The target is the ribosome hibernation promoting factor from Cardiobacteriaceae.

Target sequence: MQFNITGKHLDISDALREQVEAMLTRLEQVNEHVTSAQVTLQVEKHEKLAEATLHIAGSKDVHGDARHEDMYQALSLLEEKLERQLQKIKNKADAH

Starting minibinder: SPPLTPEEEAVVDRFHRLDRETTTRLFAILARIEENDPEDPGMQRLARAMLAALRGFRDAMRAVAATGDKQAYLRFARAQIEILTQ

Here is the predicted structure of the unmutated complex.
């Protein structure tokens, strides 16, 4: 999977980058047709925002976002949302 | 490799949830160390070792997944659940 991580109003630390990569590794196992990801991490006052777009071969893009006071929790919530959407796409394709 | 059964898929899903929860806590600790103890050589060595271990685990997970062998990935997931729930 090809991916890009953008920070808005924050520097992406090694730890934060590694967590994003771990998330993308798990999501790739949910749906093997994911080809690329764009991840945007942003700080807004006392709230952290994590957003992602996943590009899936032969399907429409999947989009998700999550907010939390802690960025690592925002990423955890984001992964959960993306996982559910990827599973729905996989189940639909398998059903024909 | 044949598809996993729904029961086997649930095991993989459980592994991913446990791994996500555990790594989320560990990455938050690493961020606190970098933020609060940037000049402490002992804490920075610990943080680097933790990050290297997390990176090594992700590489192992990707390596098993790259085989395309779904039963191998399931065995990996079961083993990790054992470790993560001790």

Every structure and effect described here is a computed prediction, not a measurement.

Problem: Any binding penalty from the binder substitutions F27→Y and A28→R?

Solution: None; the prediction is a bonus, and this candidate becomes the current lead. Both positions lie in helix 1. Y27 keeps an aromatic ring against the target's A15, Q19 and Y72, while R28 reaches beyond Y72 to touch Q73 and form a salt bridge with D70. That charge pair may help, though neither substitution is tested alone.

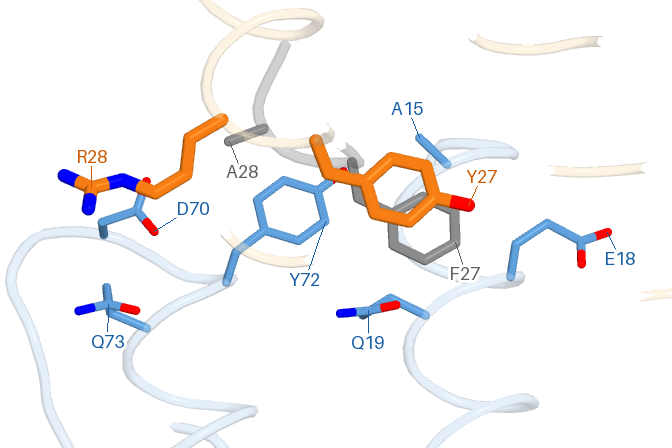
F27→Y and A28→R by target A15, E18, Q19, D70, Y72 and Q73, with old side chains gray, new ones orange and target residues blue. Dashes in these pictures mark polar contacts in a single prediction; only those that persist from model to model count as bonds in the text.

Problem: Does the variant with H16→Q, R20→Y, T24→L and R62→N gain or lose affinity?

Solution: It loses a great deal of predicted affinity and cannot be placed reliably on the target. In the current lead, R20 pairs with the target's E79, E80 and E83, and R62 with E18 and E21. Removing both arginines plausibly costs attraction to these acidic patches.

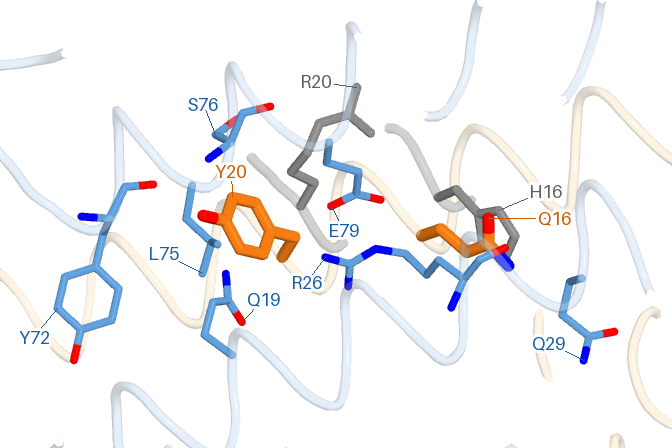
R20→Y and H16→Q, laid onto the earlier pose, with target Q19, R26, Q29, Y72, L75, S76 and E79.

Problem: Do D19→E and M61→F hurt or help binding?

Solution: They hurt predicted binding badly. E19 preserves the salt bridge to the target's R26, but position 61, in helix 2, trades target A22 and T25 for Q29, which the binder's Y73 stops touching. A rigid ring may fit here less easily than flexible methionine, though E19 could share the blame.

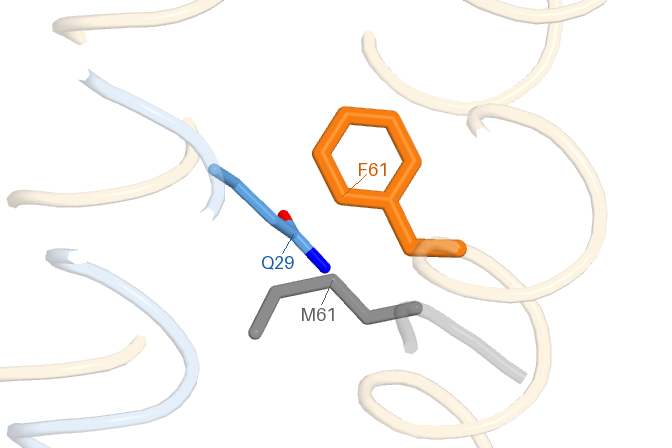
M61→F beside target Q29, with the old binder laid onto the new pose.

Problem: Might H16→E make this a weaker binder?

Solution: Yes, a far weaker one in the model. Either side chain rests against the target's R26 and Q29, while elsewhere the binder's E9 loses its salt bridge to target K90. The local contacts do not explain so large a drop, and they show that placing an acid near an arginine guarantees nothing.

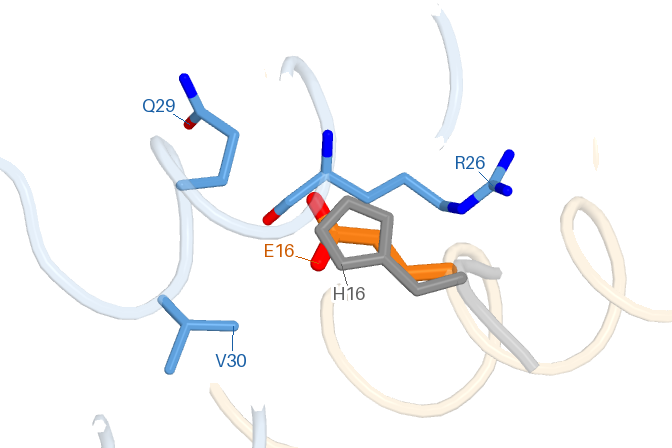
H16→E with target R26, Q29 and V30.

Problem: Would A65→G make the binder better?

Solution: Probably, yes: predicted binding improves, and G65 joins the current lead. This helix 2 alanine only grazes the target's T25 and Q29, and glycine grazes just Q29. Dropping the methyl group may let the helix settle, since the binder's R58 gains packing against target E18 and T25, and its M61 against target R26.

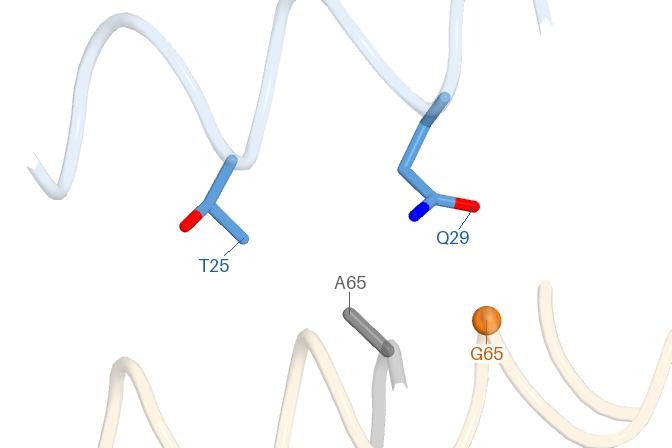
A65→G with target T25 and Q29.

Problem: Any binding penalty from D19→R?

Solution: None predicted, and no bonus either, so D19 stays. Aspartate pairs with the target's R26, whereas arginine pairs with its E79. With both charges within reach of this helix 1 position, one salt bridge seems to replace the other.

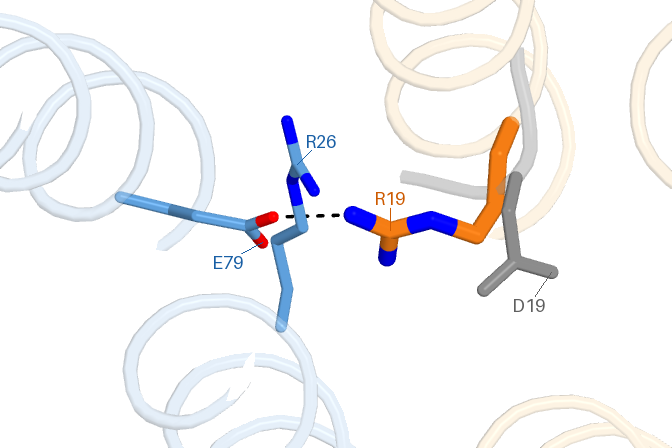
D19→R with target R26 and E79.

Problem: Does the variant with Y27→E and R62→E gain or lose affinity?

Solution: It loses heavily in predicted affinity, and no dependable pose emerges. Y27 lies against the target's E18, Q19 and Y72 in the current lead, while R62 only brushes T25. The candidate gives up a broad ring and adds two acids facing an already acidic surface, both likely costs.

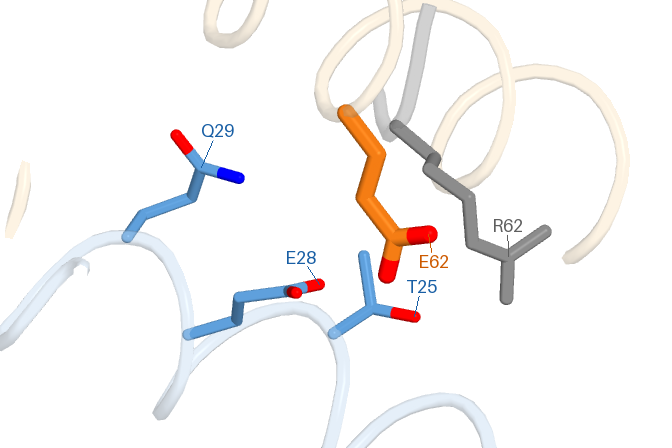
R62→E, laid onto the earlier pose, with target T25, E28 and Q29.

Problem: Do T23→I and T24→H hurt or help binding?

Solution: They hurt, by a wide predicted margin. T24 hydrogen bonds to the target's Q19 and sits against Y72, but both new side chains make only glancing contact. The binder shifts, and its R28 and A31 lose their packing on target Y72. This stretch of helix 1 may lack room for larger residues.

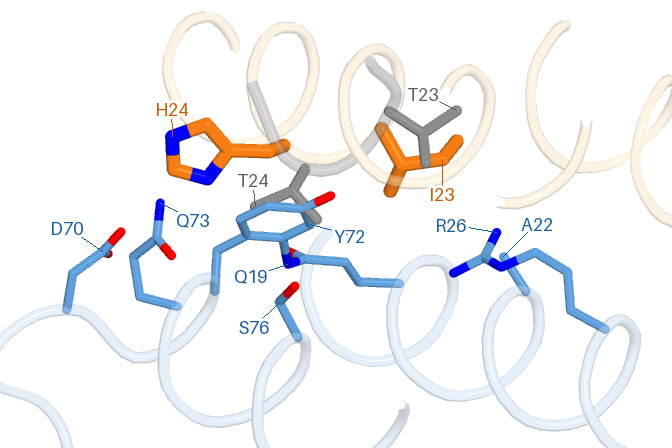
T24→H and T23→I with target Q19, A22, R26, D70, Y72, Q73 and S76.

Problem: Might E9→D, D19→A, R20→H and R58→K make this a weaker binder?

Solution: Yes, it is predicted to be much weaker, with no trustworthy placement. All four original residues form salt bridges to the target: E9 to K90, D19 to R26, R20 to E79 and E83, and R58 to E18 and E21. Shortening or neutralizing them together probably unravels that network.

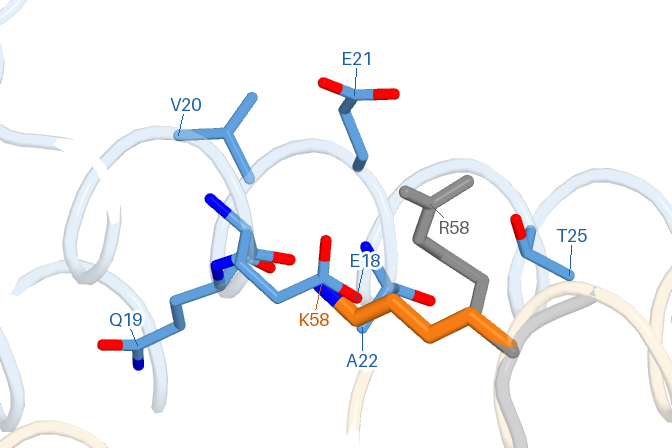
R58→K, laid onto the earlier pose, with target E18, Q19, V20, E21, A22 and T25.

Problem: Would L30→A, A31→G, R32→D and R58→F make the binder better?

Solution: Probably, yes: modelled binding improves, and all four enter the current lead. F58 gives up arginine's salt bridges and lies across the target's A22, T25 and R26. The binder's R20 and T23 also gain contacts with R26. The smaller A30 and G31 merely skim the target, and position 32 has no lasting contact either way. No single substitution can take the credit.

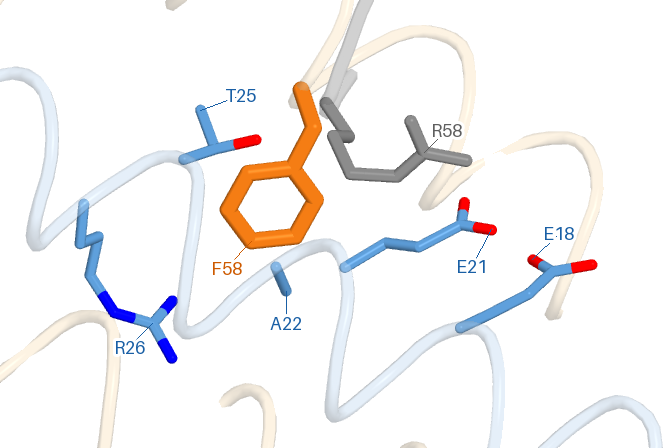
R58→F with target E18, E21, A22, T25 and R26.

Problem: Any binding penalty from Y27→R and M61→Q?

Solution: Yes, a large predicted penalty. R27 gains a salt bridge to the target's E18 and a hydrogen bond to Q19, but loses tyrosine's contacts with A15 and A22. Q61 keeps target T25 and lets go of R26 and Q29. The new polar bonds apparently cannot repay the lost packing.

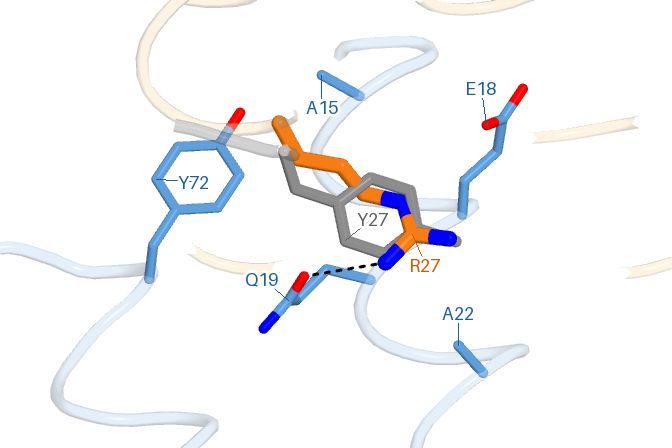
Y27→R with target A15, E18, Q19, A22 and Y72.

Problem: Does the variant with D13→R and F58→I gain or lose affinity?

Solution: Neither; predicted affinity is about unchanged, and the current lead stands. R13 removes an acid from beside the target's E83 but hardly engages it. I58 holds target A22 and T25 while losing R26. Both effects may be small, or they may cancel.

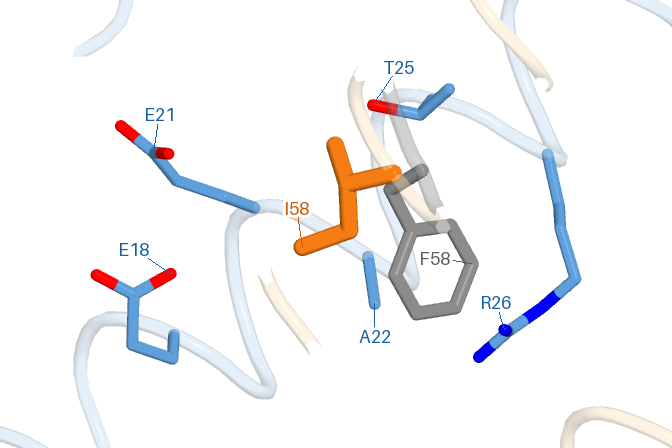
F58→I with target E18, E21, A22, T25 and R26.

Problem: Do R55→K and M61→V hurt or help binding?

Solution: Neither, by prediction, so they are not kept. In helix 2, K55 loses arginine's salt bridge to the target's E18, and V61 reaches only target T25. That bridge and methionine's full length both look dispensable.

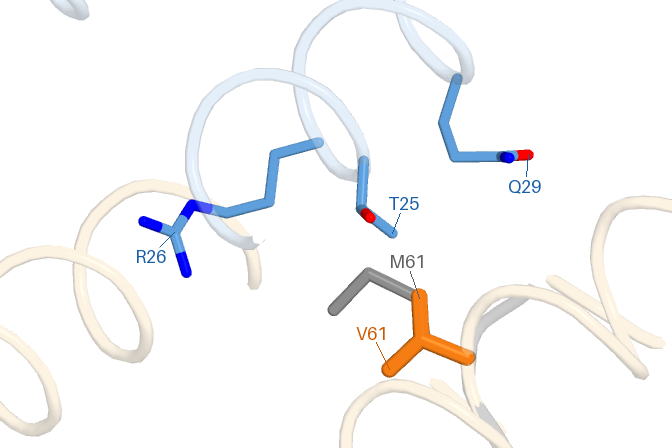
M61→V with target T25, R26 and Q29.

Problem: Might T5→S and F58→R make this a weaker binder?

Solution: Not weaker, just about equivalent in the model, and the current lead stays. Position 5 sits in a loop with no stable target contact. R58 recovers its salt bridges to the target's E18 and E21 and still covers A22 and T25. This suggests that phenylalanine alone does not account for the earlier gain.

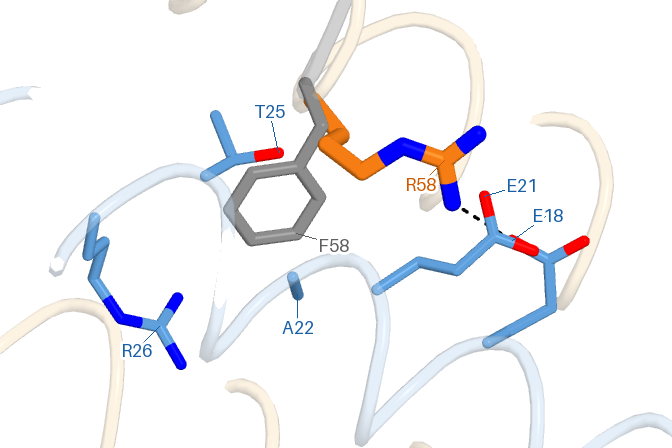
F58→R with target E18, E21, A22, T25 and R26.

Problem: Would H16→Q, R20→H, Y27→N and A30→W make the binder better?

Solution: Probably not; the prediction looks far worse, and the pose is uncertain. The candidate replaces H16, which touches the target's R26, along with R20 and Y27, two widely connected helix 1 residues. It also adds bulk near target A15. Any of these could contribute.

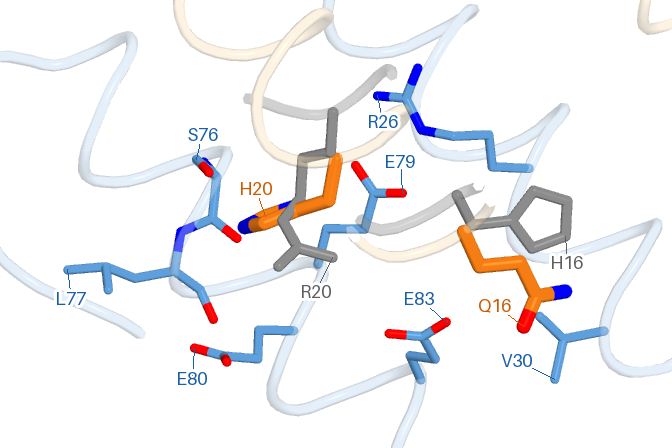
R20→H and H16→Q, laid onto the earlier pose, with target R26, V30, S76, L77, E79, E80 and E83.

Problem: Any binding penalty from H16→N and Y27→S?

Solution: Yes, a steep one is predicted. N16 adds a hydrogen bond to the backbone of the target's R26, and S27 adds one to Q19. Serine still touches target Y72 but no longer covers A15, E18 or A22. Losing the ring is a likely cause, although losing histidine may matter too.

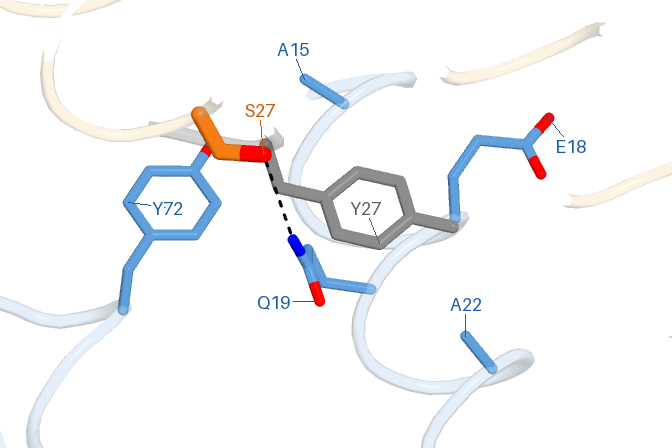
Y27→S with target A15, E18, Q19, A22 and Y72.

Problem: Does the F58→V variant gain or lose affinity?

Solution: Neither; computed affinity holds roughly level, and F58 stays. Valine misses the target's R26 but retains A22 and T25, as isoleucine and arginine do. Covering that small patch appears to be enough.

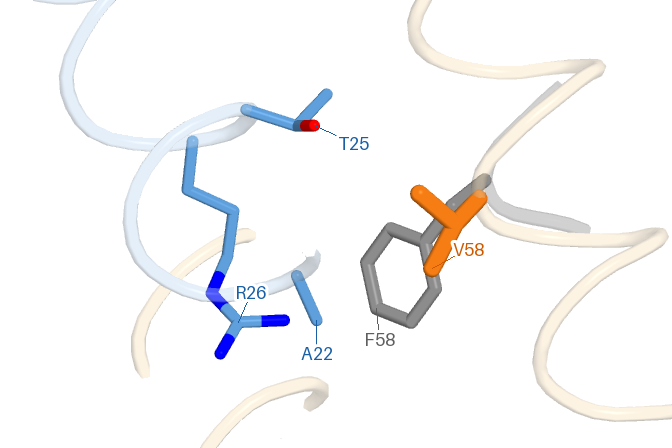
F58→V with target A22, T25 and R26.

Problem: Do R55→L and Y73→E hurt or help binding?

Solution: They hurt predicted binding severely. L55 loses the salt bridge to the target's E18, and E73, in helix 3, loses tyrosine's contact with target Q29. Because the K55 candidate sheds the same bridge without apparent harm, suspicion falls on Y73→E, though it is not tested alone.

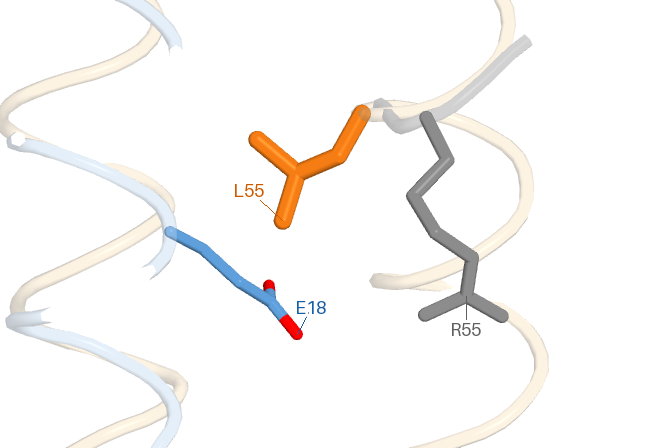
R55→L beside target E18, with the old binder laid onto the new pose.

The best design overall carries F27→Y, A28→R, L30→A, A31→G, R32→D, R58→F and A65→G. Its interface is modelled with confidence, and it is predicted to bind far better than the start.

Final sequence: SPPLTPEEEAVVDRFHRLDRETTTRLYRIAGDIEENDPEDPGMQRLARAMLAALRGFFDAMRAVGATGDKQAYLRFARAQIEILTQ

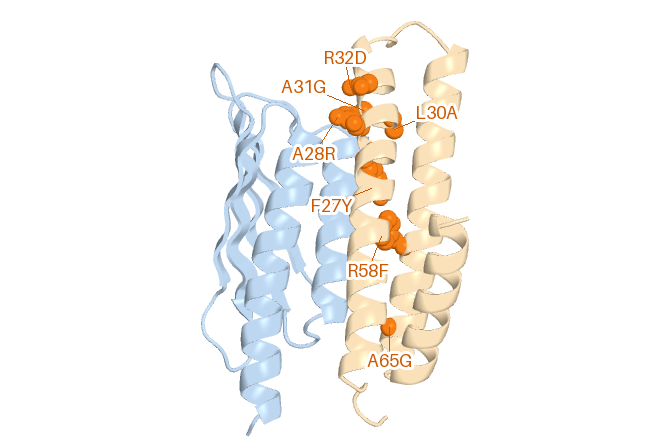
The final complex, with the target pale blue, the binder pale orange and side chains that differ from the start as orange spheres.

The predictions favor a binder whose first helix combines broad packing with matched charges. That means an aromatic ring at 27 against the target's A15, Q19, A22 and Y72, an arginine at 20 facing its E79, E80 and E83, and another at 28 reaching its D70. They also favor keeping the binder's H16, its compact T23 and T24, and its Y73 against target Q29. Of these preferences, only H16 rests on a substitution made alone.

Helix 2 looks more forgiving. Glycine is favored over alanine at 65, position 61 accepts methionine or valine, and position 58 can cover target A22 and T25 with phenylalanine, isoleucine, valine or arginine. The predictions argue against glutamate at 16, trading the ring at 27 for polar contacts, enlarging 23 and 24 together, and disturbing several salt bridges at once. Phenylalanine or glutamine at 61 and glutamate at 73 also call for caution, since each appears only in a candidate predicted to bind far worse.